Fitting a nanobody to a helical face of a sigma factor

Acidic side chains lying beside exposed hydrophobic ones set a binder a mixed problem: it must cover the greasy patches without leaving charges buried and unpartnered. The target here, an RNA polymerase sigma factor from Lachnospiraceae, offered such a surface on its helices. No experimental measurements were used, so all structures and binding effects are computational predictions.

The target sequence was: MAEEEKLLMRLKNRKRNAIDEAIEVYTPYLSTVLYNMLGNRLPKEDIEEILSDVFVTLWKNADTIDLEKGTLRAYLAAVARNFALKN

The starting nanobody was: QVKLQQSGGGLVQPGGSLRLSCAASESSRSILRMGWYRQAPGNQRELVATISMFGSLNYADSVKGRFTISRDNAKNTVYLQMNNLEPGDTAVYYCNLKPLLRTSDNDNYWGQGTQVTVSS

Numbering is sequential along each chain and follows no antibody scheme. Each trial applied one or more swaps to the working design, the best nanobody so far, and was compared with it.

At the start, the binder's CDR1 loop met the target's Asp20 through Arg29 and Ser30. In CDR2, Met53 and Phe54 lay against the target's Ile23 and Leu51, respectively, with serines bonded to its Glu48. CDR3 reached the target's Val56 and Trp59, while the binder's Arg33, Lys98 and Arg102 paired with the target's Glu49.

Trial 1 made the swap Arg102Asn in CDR3, and predicted binding was stronger. The arginine had formed salt bridges with the target's Glu49 and Asp53, whereas asparagine found no lasting partner, so the contacts do not explain the gain. Exposed salt bridges can be worth little, since water solvates both partners well. This variant became the working design.

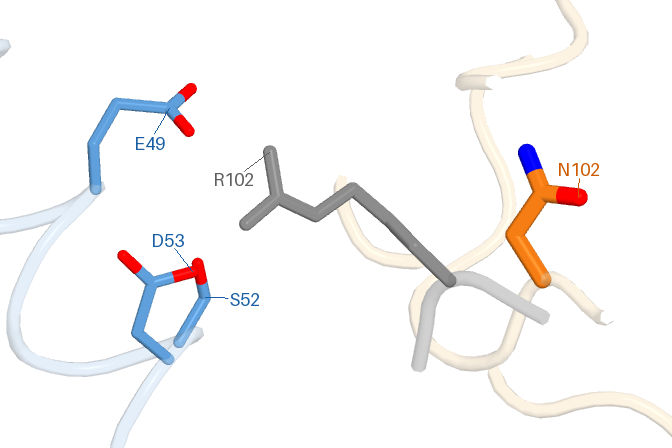
Arg102Asn by the target's Glu49, Ser52 and Asp53, with the old side chain gray, the new one orange and target residues blue. Only one of the repeated predictions is pictured each time, with dashes for its possible hydrogen bonds; the discussion ignores those that don't recur across predictions.

Trial 2 combined Ser28Leu, Phe54Pro and Leu101Tyr, giving a far poorer predicted binder. No reliable binding arrangement emerged. Phe54 had lain against the target's Thr27, Glu48, Leu51 and Ser52, Leu101 against its Trp59, and Ser28 had grazed its Arg16. Proline removes the ring and restricts the backbone, a plausible cause, though not an isolated one.

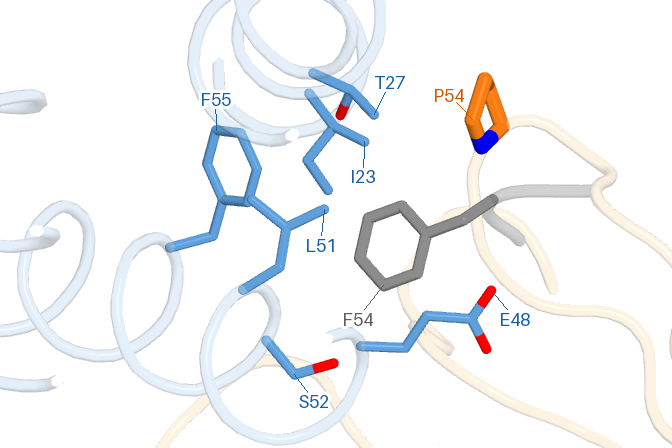
Phe54Pro with the target's Ile23, Thr27, Glu48, Leu51, Ser52 and Phe55.

With Leu32Tyr, Ser56Glu and Leu57Met in trial 3, predicted affinity decreased sharply. The complex could not be modelled with confidence. Leu32 had rested on the target's Ser52, and Leu57 had no regular partner. Ser56 had touched the target's Lys44 and hydrogen-bonded to its Glu48, so glutamate there may have set like charges together.

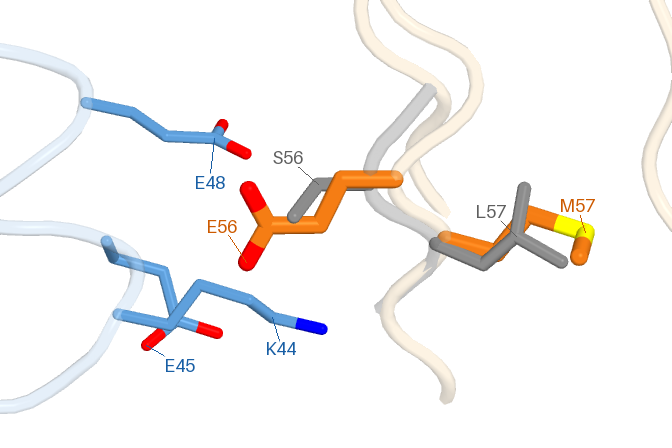
Ser56Glu and Leu57Met laid onto the earlier pose, near the target's Lys44, Glu45 and Glu48.

Trial 4 made only Phe54Leu, and predicted binding was much weaker. The nanobody no longer had a dependable placement. Leucine is also hydrophobic, so greasiness alone was evidently insufficient; the flat ring probably suited the surface around the target's Thr27, Glu48 and Leu51 better than a branched chain.

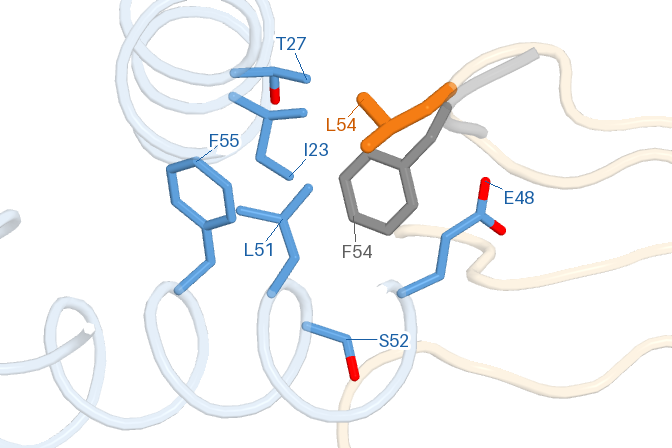
Phe54Leu laid onto the earlier pose, among the target's Ile23, Thr27, Glu48, Leu51 and Phe55.

Ser28Pro, Ser56Gln and Leu101Tyr together made trial 5 a much poorer predicted binder. Its position on the target was uncertain. The swaps replaced the serine bonded to the target's Glu48, enlarged the residue beside its Trp59 and stiffened CDR1 near its Arg16. Any of these could have done the damage.

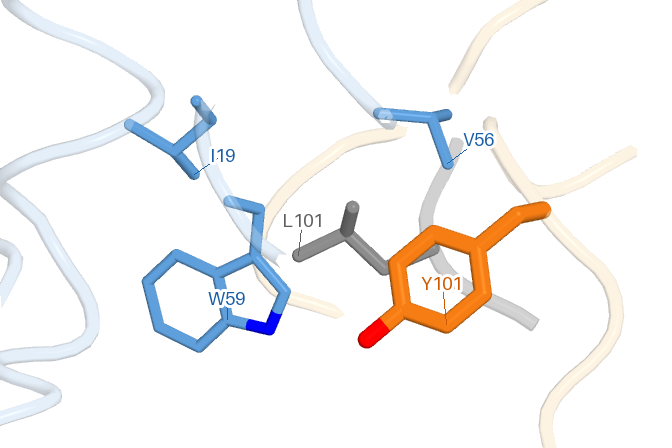
Leu101Tyr laid onto the earlier pose, beside the target's Ile19, Val56 and Trp59.

In trial 6, Ser30Asp, Asn58Ala and Leu101Phe decreased predicted affinity greatly. Again no trustworthy pose resulted. Ser30 had hydrogen-bonded to the target's Asp20, which an aspartate would tend to repel, while Asn58 had only brushed the target's Glu45. A ring at binder position 101 had now appeared in several losses, but never alone.

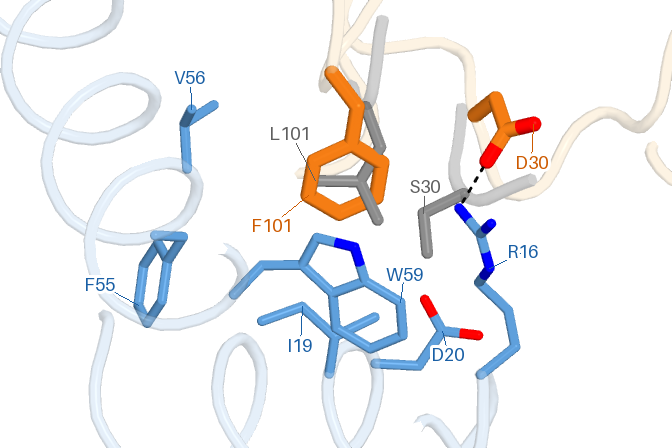
Leu101Phe and Ser30Asp with the target's Arg16, Ile19, Asp20, Val56 and Trp59.

Trial 7 introduced Leu32Lys, Leu57Ile and Leu100Lys, and predicted binding was far weaker. The model offered no convincing complex. Leu32 and Leu100 had both lain on the target's Ser52, with Leu100 also covering its Val56. Although acidic residues were nearby, lysines at these positions probably carried charge into a spot suited to hydrocarbon.

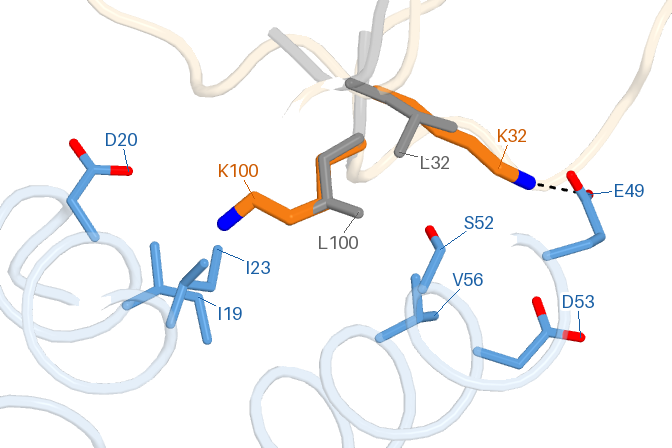
Leu100Lys and Leu32Lys with the target's Ile19, Glu49, Ser52, Asp53 and Val56.

Trial 8 brought Arg29Tyr, Ser52Asn and Leu101Thr, and predicted affinity increased. Arg29 had by then no steady partner, and tyrosine just grazed the target's Arg16. Asn52 kept the hydrogen bond to the target's Glu48, and Thr101 touched its Trp59 more lightly than leucine had. Elsewhere, the binder's Ser28 backbone bonded to the target's Arg16, Met53 reached the target's Ser52, and Leu100 traded that serine for the target's Ile19. This resettling may have mattered, but no single swap can be credited. All three were carried forward.

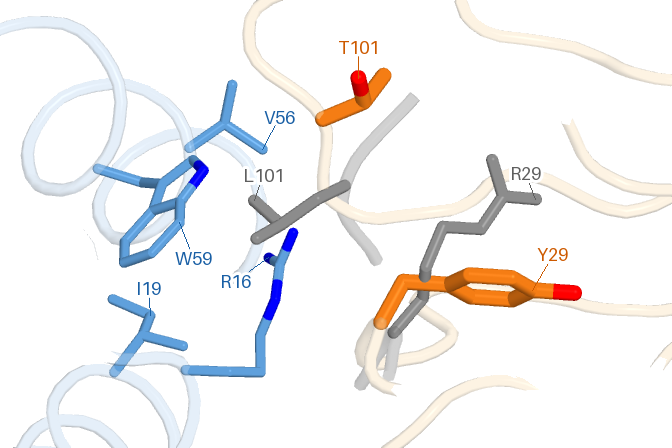
Leu101Thr and Arg29Tyr near the target's Arg16, Ile19, Val56 and Trp59.

Ser28Gly, Lys98Leu and Leu100Phe, in trial 9, gave a poorer predicted binder. The nanobody shifted, losing the backbone bonds from positions 28 and 100 to the target's Arg16 and the salt bridge from position 98 to its Glu49. Leu100 had spanned the target's Ile19, Val56 and Trp59, but phenylalanine kept only Val56, suggesting a less suitable fit.

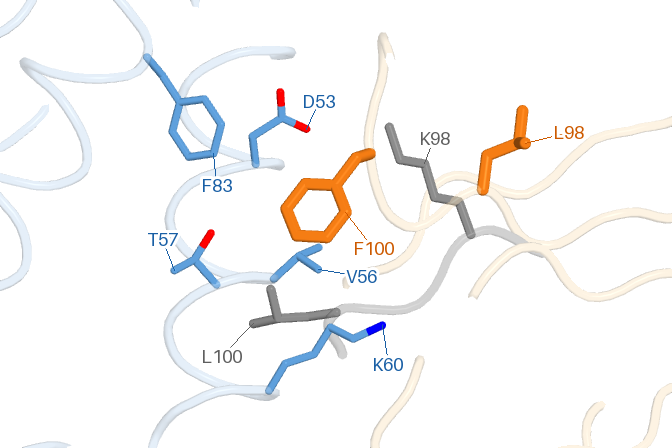
Leu100Phe and Lys98Leu, with the old binder laid onto the new pose, near the target's Asp53, Val56, Thr57 and Lys60.

Trial 10 made Ser56Arg alone, and predicted affinity fell steeply. No secure pose remained. A positive charge might seem ideal beside the target's Glu48, but the serine's short hydrogen bond apparently could not be replaced by so long a side chain. The target's nearby Lys44 may also have opposed it.

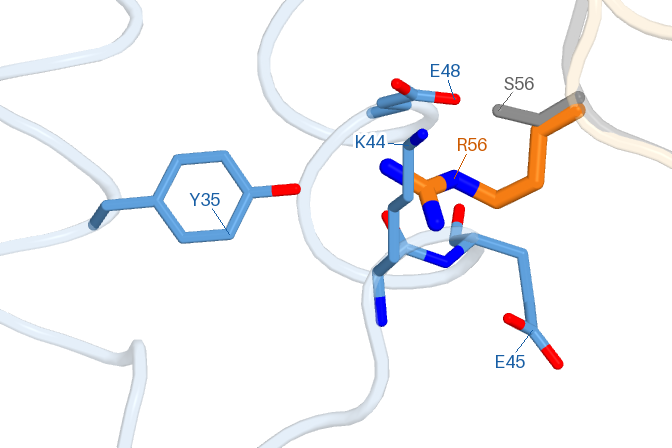
Ser56Arg laid onto the earlier pose, by the target's Tyr35, Lys44, Glu45 and Glu48.

After Ser30Tyr in trial 11, predicted binding was stronger. Serine had offered a hydrogen bond to the target's Asp20; tyrosine instead lay across its Ile19, Asp20 and Ile23. A ring with a polar tip plausibly suited this boundary between hydrophobic and acidic surface. The binder's Asn102 also gained a hydrogen bond to the target's Trp59. Tyr30 joined the working design.

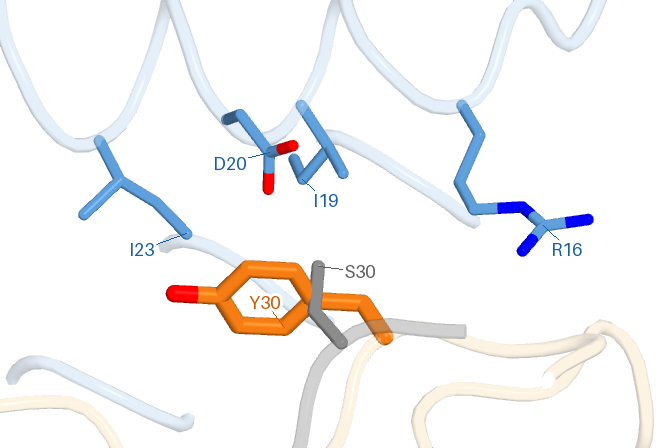
Ser30Tyr with the target's Arg16, Ile19, Asp20 and Ile23.

Trial 12, with Tyr30Phe, Thr101Leu and Asn102Gln, yielded a far poorer predicted binder. Phe30 lay on the target's Arg16 and Ile19, leaving its Asp20 and Ile23. Leu101 packed against the target's Val56 and Trp59, but Leu100 lost hold of Ile19 and Trp59, hinting that the leucines competed for space. Gln102 made no bond to the target's Trp59, and the Lys98 salt bridge vanished too.

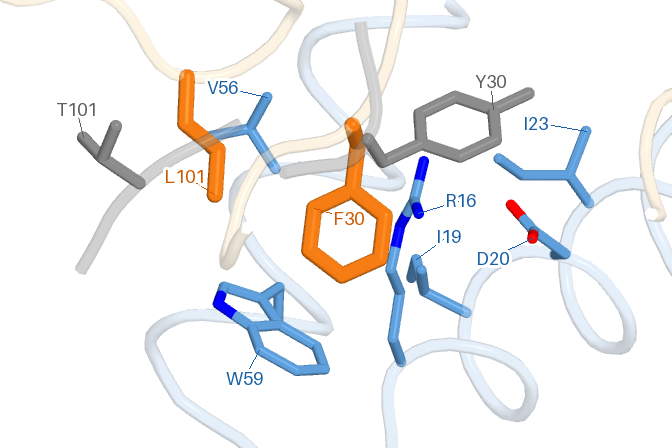
Tyr30Phe and Thr101Leu with the target's Arg16, Ile19, Asp20, Ile23, Val56 and Trp59.

Predicted binding was much weaker with Tyr30Ile, Ser56Asp and Ser104Ala in trial 13. The nanobody could not be placed reliably. It had given up the ring over the target's Ile19 and Ile23 and put an acid where serine had bonded to the target's Glu48. Ser104 had reached the target's Lys60 through its backbone, which alanine retains, making that swap the least obvious suspect.

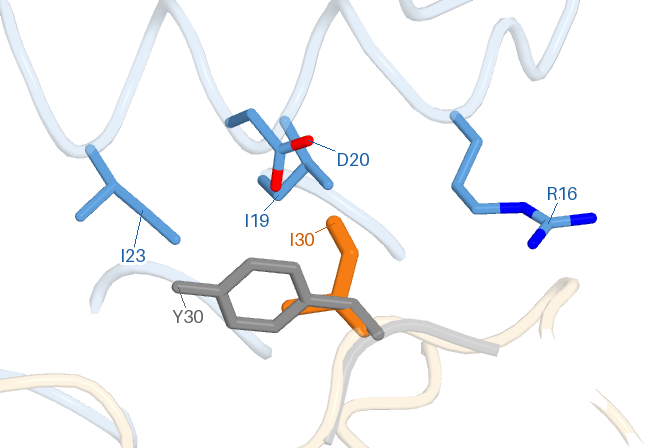
Tyr30Ile laid onto the earlier pose, by the target's Arg16, Ile19, Asp20 and Ile23.

Trial 14 made Lys98Tyr, and predicted affinity was essentially unchanged. The salt bridge to the target's Glu49 disappeared, and tyrosine gained no steady contact. The binder's Thr101 backbone bonded to the target's Trp59 and Lys60, while Asn102 lost its bond to Trp59. The bridge was thus either dispensable or compensated for. The working design kept lysine.

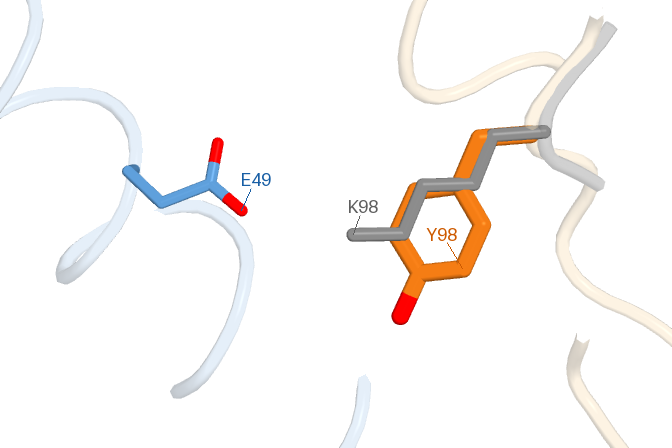
Lys98Tyr and the target's Glu49.

In trial 15, Leu100Phe, Ser104Arg and Asn106Gly made predicted binding weaker. Phe100 kept the target's Ile19, Val56 and Trp59 and added its Phe55, and Tyr30 gained a hydrogen bond to its Asp20. Arg104 lost the backbone bond to the target's Lys60, perhaps through charge repulsion; position 106 had no steady contact either way. Broader packing did not guarantee a better prediction.

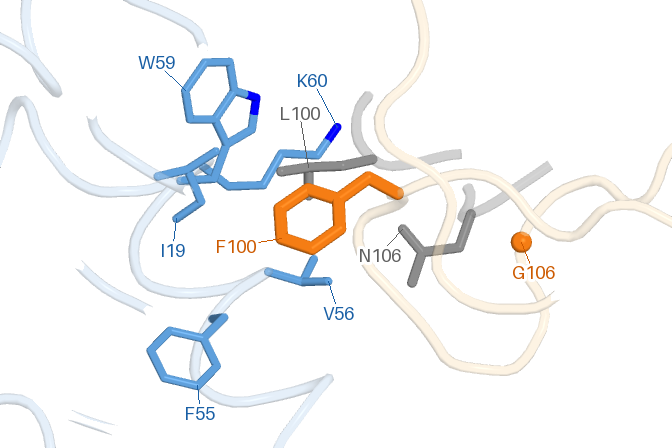
Leu100Phe and Asn106Gly with the target's Ile19, Phe55, Val56, Trp59 and Lys60.

The lone swap of trial 16, Leu32Met, greatly decreased predicted affinity. Methionine still lay against the target's Val56 and also reached its Ser52, so the contacts do not account for the drop. Leucine's compact, branched shape may have been important, which would also fit the losses involving tyrosine and lysine here.

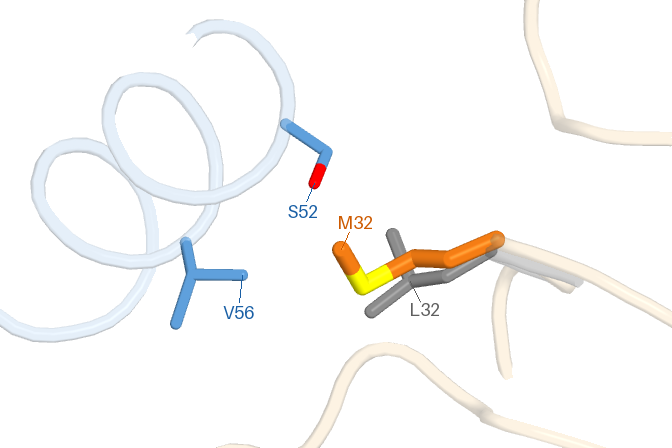
Leu32Met beside the target's Ser52 and Val56.

Trial 17 combined Ser28Asn, Tyr30Ser and Phe54Leu, and the result was a much poorer predicted binder. The pose moved. Asn28 and Ser30 merely skimmed the target's Arg16, and Leu54 lay on its Ile23, Leu51 and Ser52, losing Thr27, Glu48 and Phe55. The binder's Asn52, Lys98 and Asn102 all lost their polar links. The result agreed with the single swaps that had favored rings at positions 30 and 54.

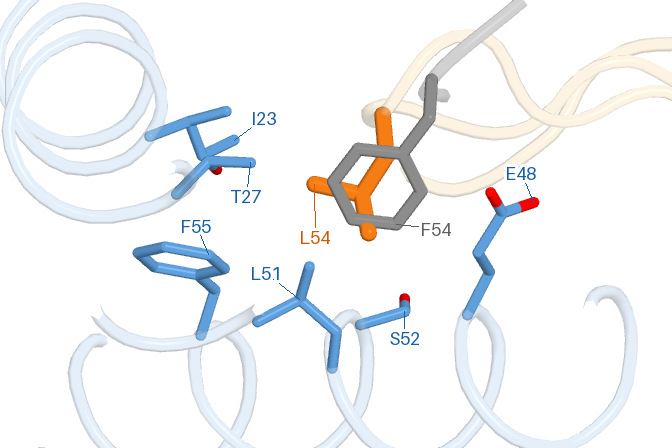
Phe54Leu among the target's Ile23, Thr27, Glu48, Leu51, Ser52 and Phe55.

Phe54Ser, Leu100Ile and Ser104Tyr decreased predicted affinity in trial 18. Ile100 kept leucine's partners, and Tyr104 bonded to the target's Arg14 while resting on its Trp59 and Lys60. Ser54, however, scarcely reached the target's Glu48, and in the shifted pose neither Asn52 nor Ser56 hydrogen-bonded to that acid. New CDR3 contacts may have partly offset a loosened CDR2.

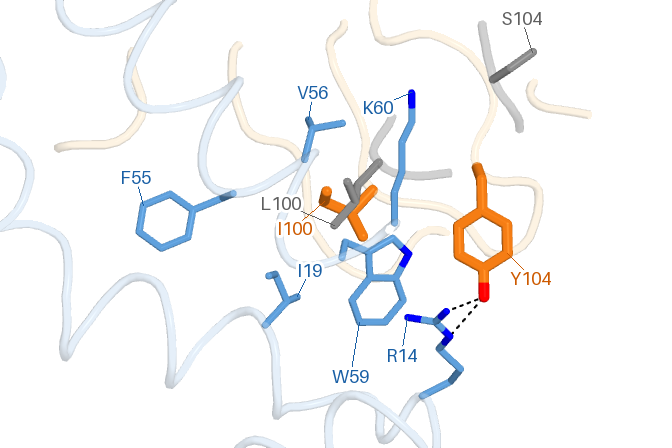
Leu100Ile and Ser104Tyr with the target's Arg14, Ile19, Phe55, Val56, Trp59 and Lys60.

Trial 19 joined Asn58Arg, Lys98Tyr and Asn102Pro, producing a better predicted binder. Where asparagine had lacked a steady partner, Arg58 formed a salt bridge with the target's Asp46. Tyr98 exchanged the bridge to the target's Glu49 for a light touch on its Val56. Pro102 only grazed the target's Arg14 and Trp59, but the Thr101 backbone now bonded to Trp59; Phe54 lost contact with the target's Thr27. Since Lys98Tyr alone had been neutral, the new bridge or a proline-stiffened loop could explain the gain. All three swaps were kept.

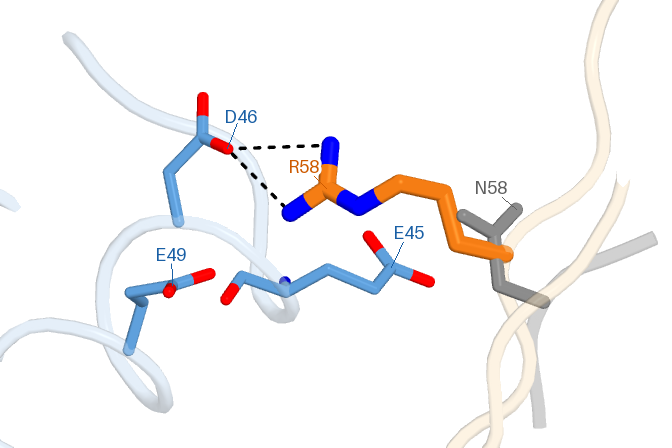
Asn58Arg near the target's Glu45, Asp46 and Glu49.

That design was the best overall, with a confidently modelled interface and far stronger predicted binding than the start. It carried Arg29Tyr, Ser30Tyr, Ser52Asn, Asn58Arg, Lys98Tyr, Leu101Thr and Arg102Pro.

Its sequence was: QVKLQQSGGGLVQPGGSLRLSCAASESSYYILRMGWYRQAPGNQRELVATINMFGSLRYADSVKGRFTISRDNAKNTVYLQMNNLEPGDTAVYYCNLYPLTPTSDNDNYWGQGTQVTVSS

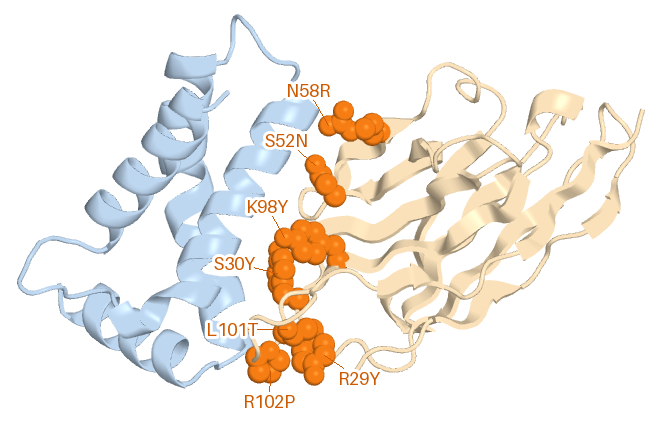
The final complex, with the target pale blue, the binder pale orange and side chains that differ from the start as orange spheres.

On this target, the predictions favor closely fitted hydrophobic side chains bordered by well-placed polar ones. Single swaps support tyrosine at binder position 30, by the target's Asp20 and Ile23; phenylalanine at 54, against its Glu48 and Leu51; leucine at 32, on its Val56; and small, neutral serine at 56, bonded to its Glu48. With less direct evidence, the predictions favor an aliphatic residue at 100 over the target's Ile19, Val56 and Trp59, a small threonine at 101, asparagine at 52 toward the target's Glu48, and arginine at 58 toward its Asp46. The binder's Arg33, paired with the target's Glu49, and Met53, on its Ile23, also carried the interface but were never varied.

The predictions disfavor removing the rings at binder positions 30 and 54, or substituting even a similar hydrophobic residue at 32. Designs with a larger or charged residue at 56, a ring at 100 or 101, or lysine against the target's Val56 also fared worse, though mostly in combinations. Positive charge was not favored simply because the surface was acidic: the salt bridges from positions 98 and 102 could both be given up with no loss of predicted affinity.